The binder covered a stretch of β-strands and neighbouring loops on the YbjN domain-containing protein from Blastochloris viridis, a surface where acidic and basic side chains lay among hydrophobic ones. It was a 67-residue minibinder that met this surface with its first two helices. All structures and binding effects here, however plausible, were computed and never measured.

Target sequence: MPLPTPIVAGLAASMLTLTSAVAADVTATRPDSLIAALQNAGYQAKLTKDATGDPMIESRAAGFRFRVVFFGCDNGANCNQVVFAAGFLTKEKPTLQDINDWNYDKALSKGAIDKDGDPHLRAGLWLQQPVSEDYFKGFLEVWDSSLGEFAKRFVK

Starting binder: MIESKMKTASKKFAKAKDEKDLKKAYRYFDDQLKMMFENRGASEEELKEAVEKLEELYEEFLKKLNQ

Each design was made from, and compared with, the best one so far, called the template. Swaps were always in the binder, and the residues they are said to contact belong to the target.

## Design 1

The swap p.Met35Leu changed a helix 2 residue that rested against the target's Arg65, Arg67 and Ala86. With it, the binder was predicted to hold the target far less firmly. No reliable pose emerged. Branched leucine may have fitted worse than flexible methionine in these particular surroundings.

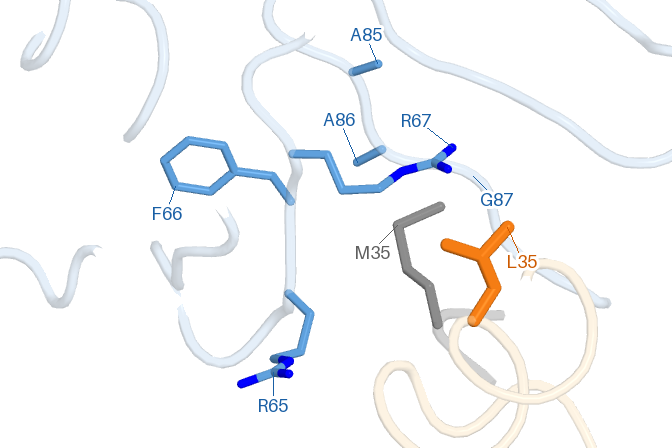
The p.Met35Leu swap near Arg65, Arg67 and Ala86, with the old side chain gray, the new one orange and target residues blue. Here and below, any dashes link polar atoms that lie close in one sampled model; the text counts only contacts that most of the models share.

## Design 2

This design carried p.Lys5Ile + p.Lys24Arg + p.Tyr28Phe + p.Arg40Gln. Lys5, in helix 1, formed salt bridges with Asp114, Asp116 and Asp118; in helix 2, Lys24 and Tyr28 grazed Ala51, and Arg40 lay against Leu89. Binding dropped, per the model, and the binder's placement became uncertain. Losing the lysine's charge was one plausible cause among the four swaps.

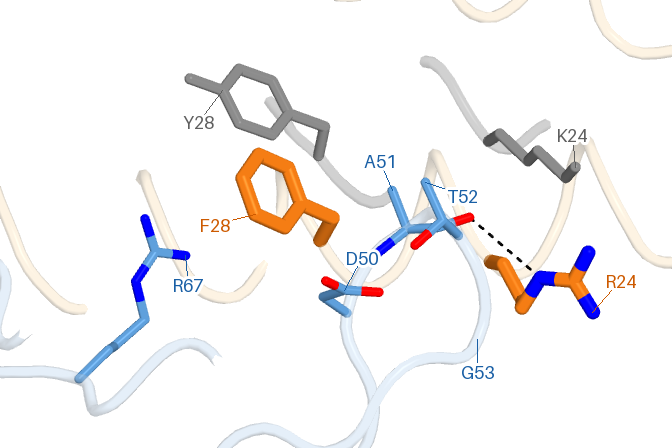
The p.Tyr28Phe and p.Lys24Arg swaps near Asp50, Ala51 and Thr52.

## Design 3

In p.Lys5Asn + p.Glu38Arg, both old residues made salt bridges, Lys5 with the three aspartates and Glu38 with Arg60 and Arg65. The pair was predicted to be strongly affinity-reducing. There was no dependable pose, but an arginine facing target arginines could have turned attraction into repulsion, and asparagine may have been too short to replace the lysine.

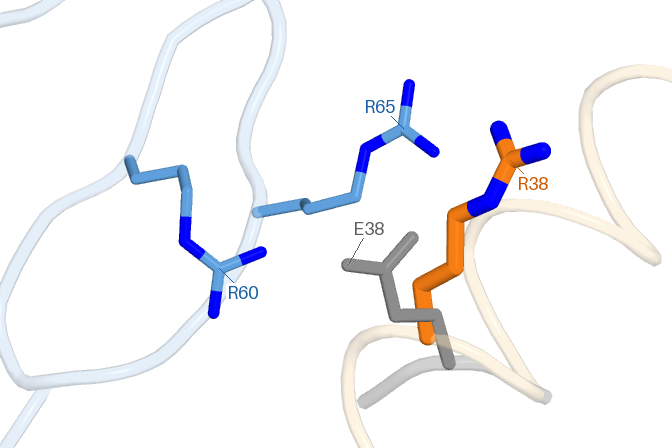
The p.Glu38Arg swap near Arg60 and Arg65, laid onto the earlier design's pose.

## Design 4

The single swap p.Lys5His again replaced the lysine facing the aspartate cluster. The variant showed essentially unchanged predicted binding, and the template stayed. His5 hydrogen-bonded to Asp116 and Asp118 and leaned on Leu89 and Asp116, which apparently made up for the salt bridges.

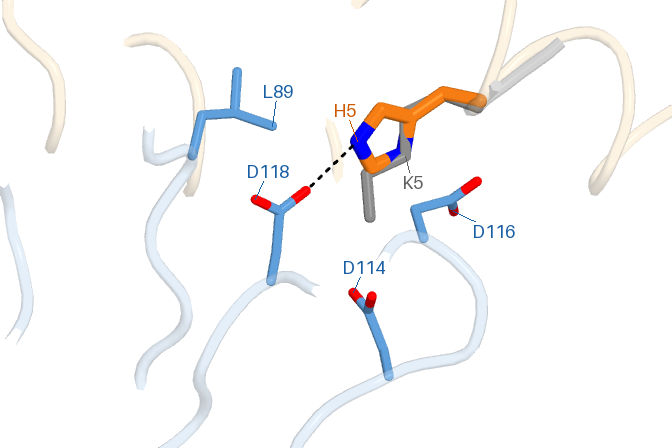
The p.Lys5His swap among Leu89, Asp114, Asp116 and Asp118.

## Design 5

Next, p.Lys5Leu put a hydrophobic side chain at the same salt-bridging position. The predicted outcome was a loss of affinity, with no well-defined pose. Unlike lysine or histidine, leucine cannot donate a side-chain hydrogen bond, so it probably left the aspartates without a partner.

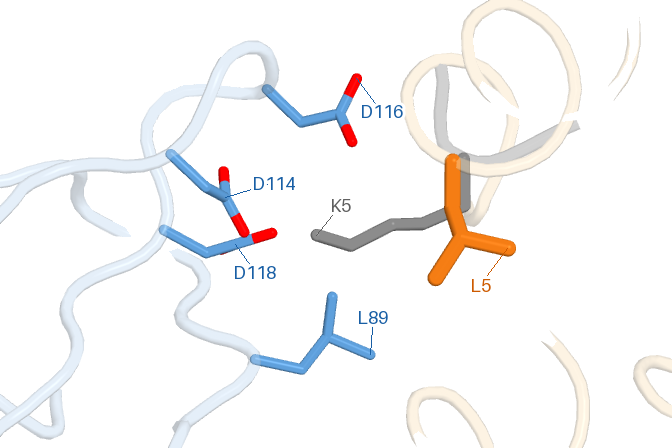
The p.Lys5Leu swap near Asp114, Asp116 and Asp118, laid onto the earlier design's pose.

## Design 6

The pair p.Lys5Val + p.Asn39Leu changed that lysine along with Asn39, which sat against Phe64, Arg65 and Phe88 and hydrogen-bonded to the backbone of Arg65 and Gly87. Against the target, the variant was predicted to perform worse than the template. It could not be placed reliably. Both swaps removed polar groups the target had used, so either could have been responsible.

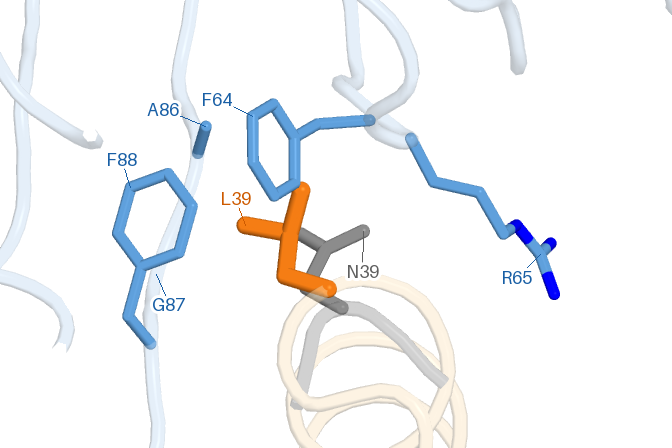
The p.Asn39Leu swap near Phe64, Arg65, Gly87 and Phe88, laid onto the earlier design's pose.

## Design 7

In p.Arg27Lys + p.Met35Ile, Arg27 only brushed Lys49 and Asp50, while Met35 rested on Arg65, Arg67 and Ala86. With these swaps, the modelled binder held the target less firmly. Its pose was uncertain, so contacts offered no explanation, though β-branched isoleucine may have been awkward in the helix.

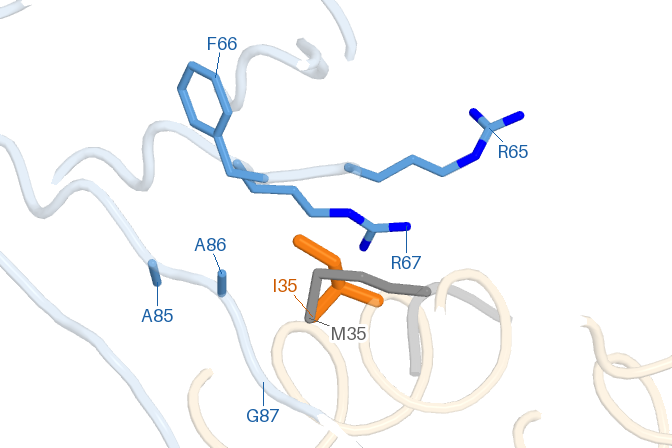
The p.Met35Ile swap near Arg65, Arg67 and Ala86.

## Design 8

The swap p.Lys24Met altered a helix 2 residue that had scarcely reached Ala51. Binding rose, per the model, and this became the template. Met24 settled against Ala51 and Thr52, suggesting that a flexible, uncharged chain suited this loop better than a charged one.

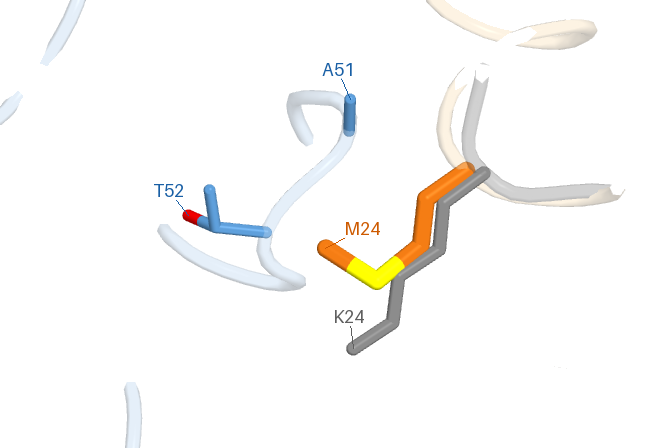
The p.Lys24Met swap beside Ala51 and Thr52.

## Design 9

With p.Gln32Leu, the residue replaced was a helix 2 glutamine in slight contact with His120. The swap was predicted to be strongly affinity-reducing. Leu32 merely grazed Arg67. Such faint contacts did not explain so large an effect, although the site may prefer a polar side chain.

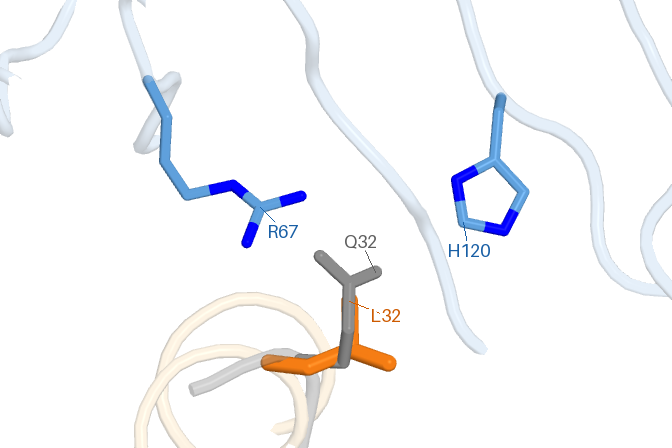
The p.Gln32Leu swap near Arg67 and His120.

## Design 10

This design combined p.Met1Phe + p.Met24Leu + p.Tyr28Lys + p.Glu38Tyr. Met1, in the N-terminal loop, touched Thr90; Met24 lay on Ala51 and Thr52; Tyr28 brushed Ala51; and Glu38 paired with Arg65. The variant showed much poorer predicted binding and no trustworthy pose. Removing the acid at position 38 was a suspect, but was not tested alone.

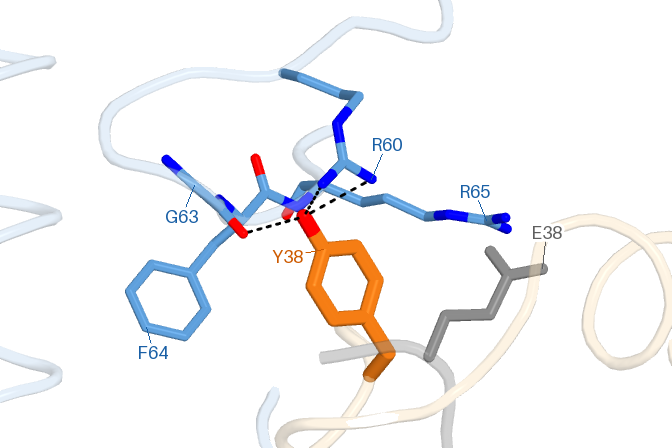
The p.Glu38Tyr swap near Arg60 and Arg65.

## Design 11

In p.Glu3Asp + p.Asp31Ile, Glu3 in helix 1 had no lasting target contact, while Asp31 in helix 2 formed a salt bridge with Arg67 but sat near the like-charged Glu58. The predicted outcome was a gain of affinity, and both swaps were carried forward.

Ile31 nestled against Asp50, Met56, Arg67 and Val69, and Asp3 stayed clear of the target. Elsewhere, the binder's Thr8, Lys23 and Tyr26 picked up Lys115, Thr52 and Ala51 respectively, while Met24 left Thr52. Covering a partly hydrophobic patch and relieving repulsion probably outweighed the lost salt bridge.

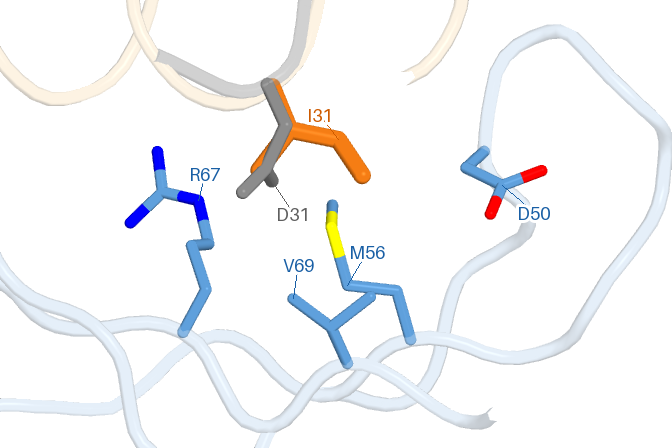
The p.Asp31Ile swap among Asp50, Met56, Arg67 and Val69, with the old binder laid onto the new pose.

## Design 12

Here p.Arg27Lys came alone. By now Arg27 lay on Asp50 and Thr52, formed salt bridges with Asp50 and Asp54, and hydrogen-bonded to the Phe70 backbone. Against the target, the variant was predicted to perform worse than the template. Lys27 kept the polar bonds and traded Thr52 for Phe71; the binder's Tyr28 also reached Phe71, and Thr8 lost Lys115. These small shifts did not clearly explain the drop.

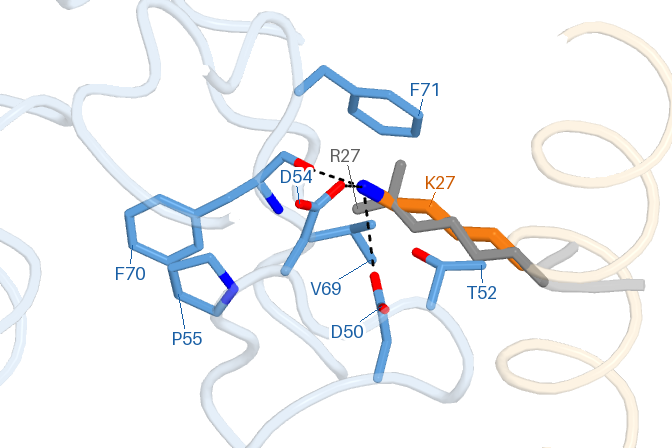
The p.Arg27Lys swap near Asp50, Thr52, Asp54, Phe70 and Phe71.

## Design 13

The swaps were p.Tyr26Asn + p.Asp30Asn + p.Met35Ser + p.Arg40Gln. Tyr26 and Asp30 rested on Ala51, Met35 covered Arg65, Phe66, Arg67, Ala85 and Ala86, and Arg40 touched Leu89. With all four, the binder was expected to hold the target far less firmly. No clear pose was found. Small, polar serine may have left the patch under position 35 unfilled, though the other swaps could have contributed.

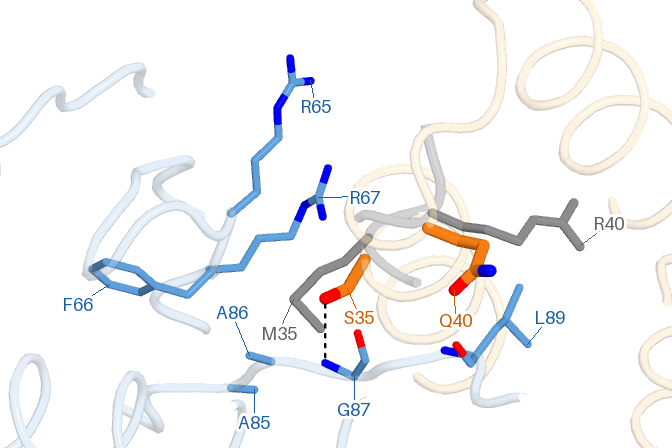
The p.Met35Ser and p.Arg40Gln swaps near Arg65, Arg67, Ala86 and Leu89.

## Design 14

In p.Tyr26Glu + p.Glu38Asp, Tyr26 lay on Ala51, and Glu38 leaned on Arg65 while pairing with Arg67. Binding dropped sharply, per the model. Both new residues kept those contacts, and the binder's Asp30 and Lys34 gained contacts with the Ala51 backbone and Arg67 respectively. However, Ile31 lost Met56 and Arg67, and Tyr28 lost a hydrogen bond to Arg122. Either swap may have nudged helix 2 out of its seat.

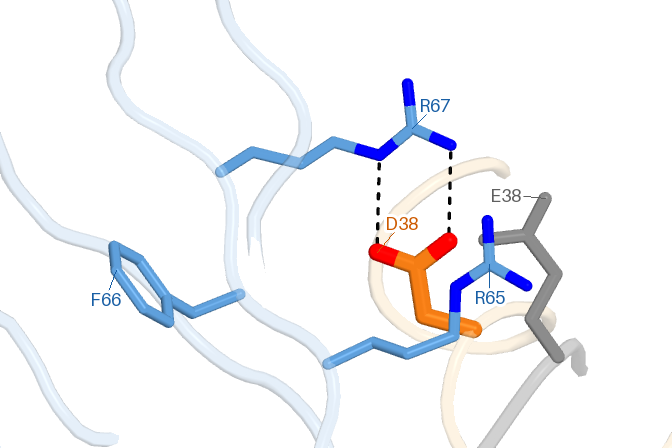
The p.Glu38Asp swap near Arg65, Phe66 and Arg67.

## Design 15

The pair p.Lys23Phe + p.Glu38Ile replaced a helix 2 lysine resting on Thr52 and the glutamate paired with Arg67. It was predicted to be strongly affinity-reducing, leaving the pose unresolved. Isoleucine could not balance the target's arginines, although the bulky phenylalanine might also have been at fault.

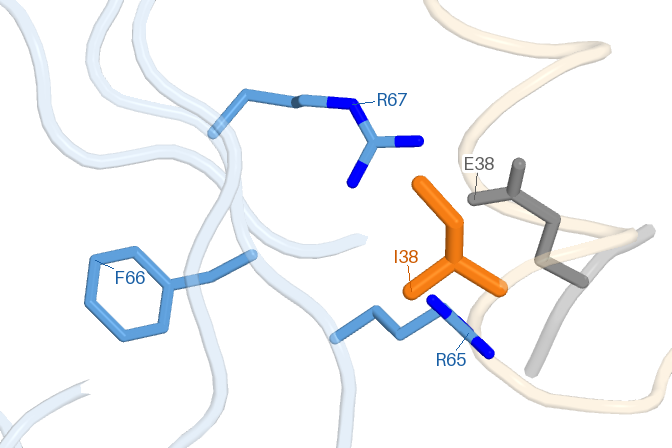
The p.Glu38Ile swap near Arg65 and Arg67, laid onto the earlier design's pose.

## Design 16

This design carried p.Thr8Ser + p.Arg27Lys + p.Phe29Leu + p.Met35Leu. Thr8 touched Lys115 and hydrogen-bonded to Asp116, Arg27 bridged Asp50 and Asp54, Phe29 made no stable target contact, and Met35 covered the patch around Phe66 and Ala86. The variant showed better predicted binding and became the template.

Ser8 kept only the hydrogen bond, Lys27 added Phe71 to the arginine's contacts, Leu29 stayed off the target, and Leu35 covered the same patch. The binder's Met24 and Tyr28 also reached Phe71 and Lys34 met Arg67, while contacts from Tyr28 to Arg122, Ile31 to Asp50 and Met36 to Asp118 disappeared. Both p.Arg27Lys and p.Met35Leu had lowered predicted binding alone, so their effects seemingly depended on the surrounding sequence, and no single swap could be credited.

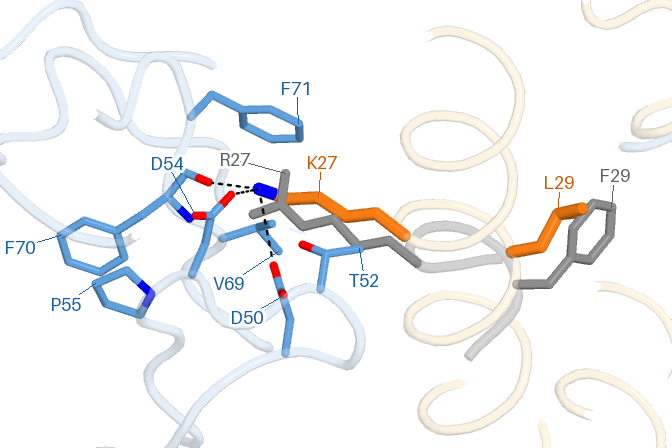
The p.Arg27Lys and p.Phe29Leu swaps, with Asp50, Thr52, Asp54, Phe70 and Phe71.

## Design 17

In p.Ile31His + p.Met36Gln, two hydrophobic helix 2 residues became polar. Ile31 had rested on Met56 and Val69, and Met36 on Gly87, Phe88, Leu89 and His120. The predicted outcome was a gain of affinity, and the template took both swaps.

His31 kept that packing and also touched and hydrogen-bonded to Asp50 and Arg67, though Lys27 stopped resting on Asp50. Gln36 retained the methionine's contacts and added hydrogen bonds to Asp114, His120 and the Phe88 backbone. Each appeared to fill the old space while satisfying nearby polar groups, but their contributions were not separated.

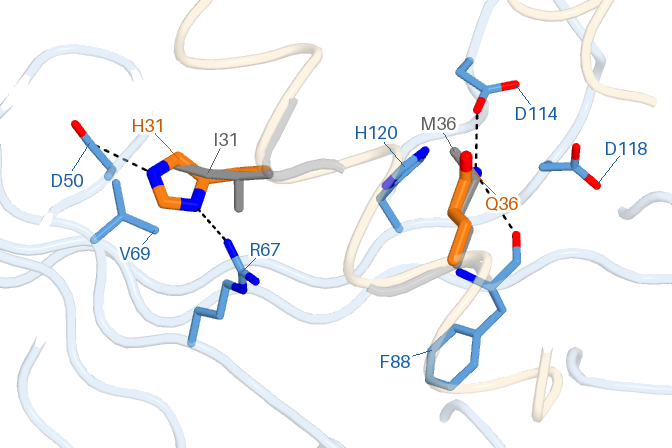
The p.Met36Gln and p.Ile31His swaps near Asp50, Arg67, Phe88, Asp114 and His120.

## Design 18

The swaps were p.Lys27Arg + p.Gln32Met + p.Leu35Tyr + p.Asn39His. Lys27 bridged Asp50 and Asp54; Gln32 touched His120 and hydrogen-bonded to Arg122; Leu35 lay on Phe66, Arg67, Ala85 and Ala86; and Asn39 bonded to the Arg65 and Gly87 backbone. Against the target, the variant was predicted to perform far worse than the template. No convincing pose resulted. Rings at positions 35 and 39 may have crowded the strands, and methionine could not replace the glutamine's hydrogen bond.

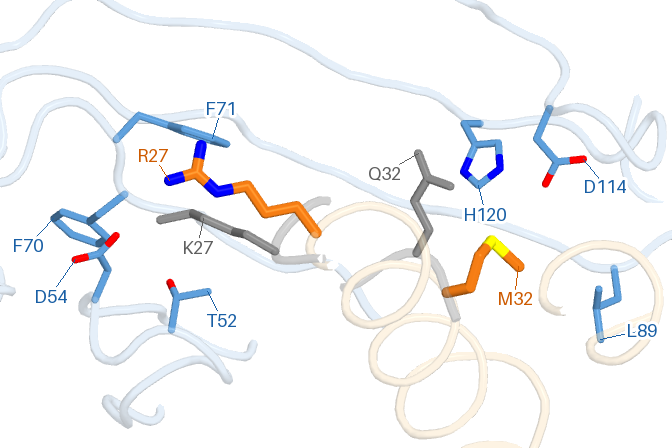
The p.Lys27Arg and p.Gln32Met swaps with Asp54, Phe70, Phe71 and His120, laid onto the earlier design's pose.

## Design 19

This design combined p.Ser10Arg + p.Lys12Glu + p.Tyr28Val + p.Arg40Ala. Ser10 and Lys12, in helix 1, had no persistent target contacts, while Tyr28 touched Phe71 and Arg40 touched Leu89. With these swaps, the binder was predicted to hold the target more firmly, and all were kept.

Glu12 lay against Lys115 and formed a salt bridge with it, Arg10 made no lasting contact, and the smaller Val28 and Ala40 still reached Phe71 and Leu89. Lys27 regained its packing on Asp50. The new charge pair was a plausible contributor, though it was never isolated.

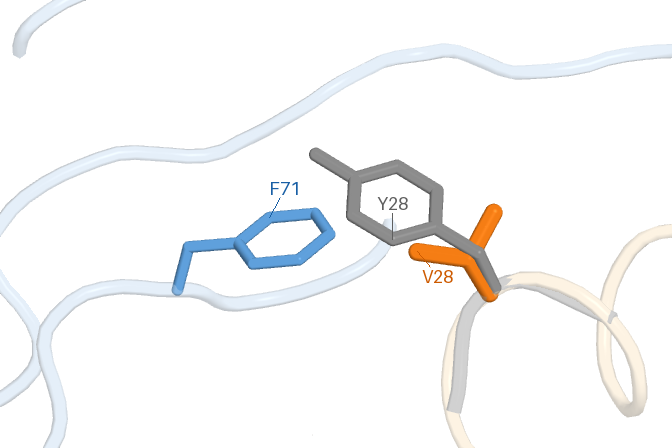
The p.Tyr28Val swap beside Phe71.

## The final binder

Design 19 was the best overall, with a confidently modelled interface and far better predicted binding than the starting binder.

Final sequence: MIDSKMKSARKEFAKAKDEKDLKMAYKVLDHQLKLQFENAGASEEELKEAVEKLEELYEEFLKKLNQ

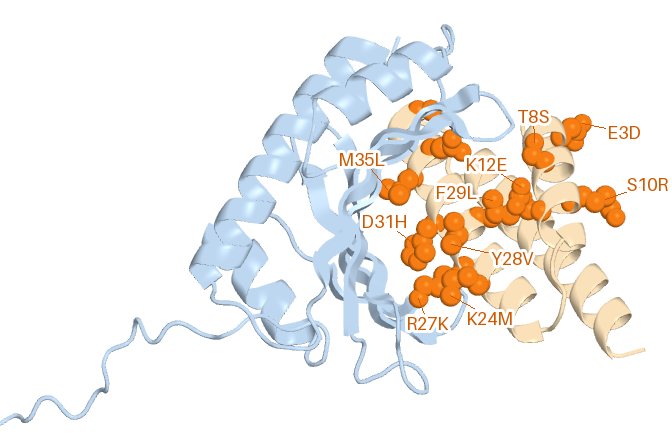
The final complex, with the target pale blue, the binder pale orange and side chains that differ from the start as orange spheres.

## What the predictions favored

On binder helix 1, the predictions favored lysine or histidine at position 5, facing the target's Asp114, Asp116 and Asp118. Hydroxyls at positions 4 and 8 bonded to Asp116, and an acid at 12 complemented Lys115.

Helix 2 carried most of the interface. The favored designs had methionine at 24, a positive charge at 27 for Asp50 and Asp54, and methionine or leucine at 35 over Ala85 and Ala86. They combined packing with hydrogen bonding through histidine at 31, glutamine at 32 and 36, and asparagine at 39, and kept glutamate at 38 beside Arg65 and Arg67. Small side chains sufficed at 28 and 40.

The predictions argued against leucine at binder positions 5 and 32, and probably against other aliphatic residues at 5 or an acid at 31. Every design that replaced Glu38 or Asn39, or put serine, isoleucine or tyrosine at 35, also lost predicted affinity, though always alongside other swaps. Even conservative swaps at 27 and 35 needed judging in the sequence that carried them.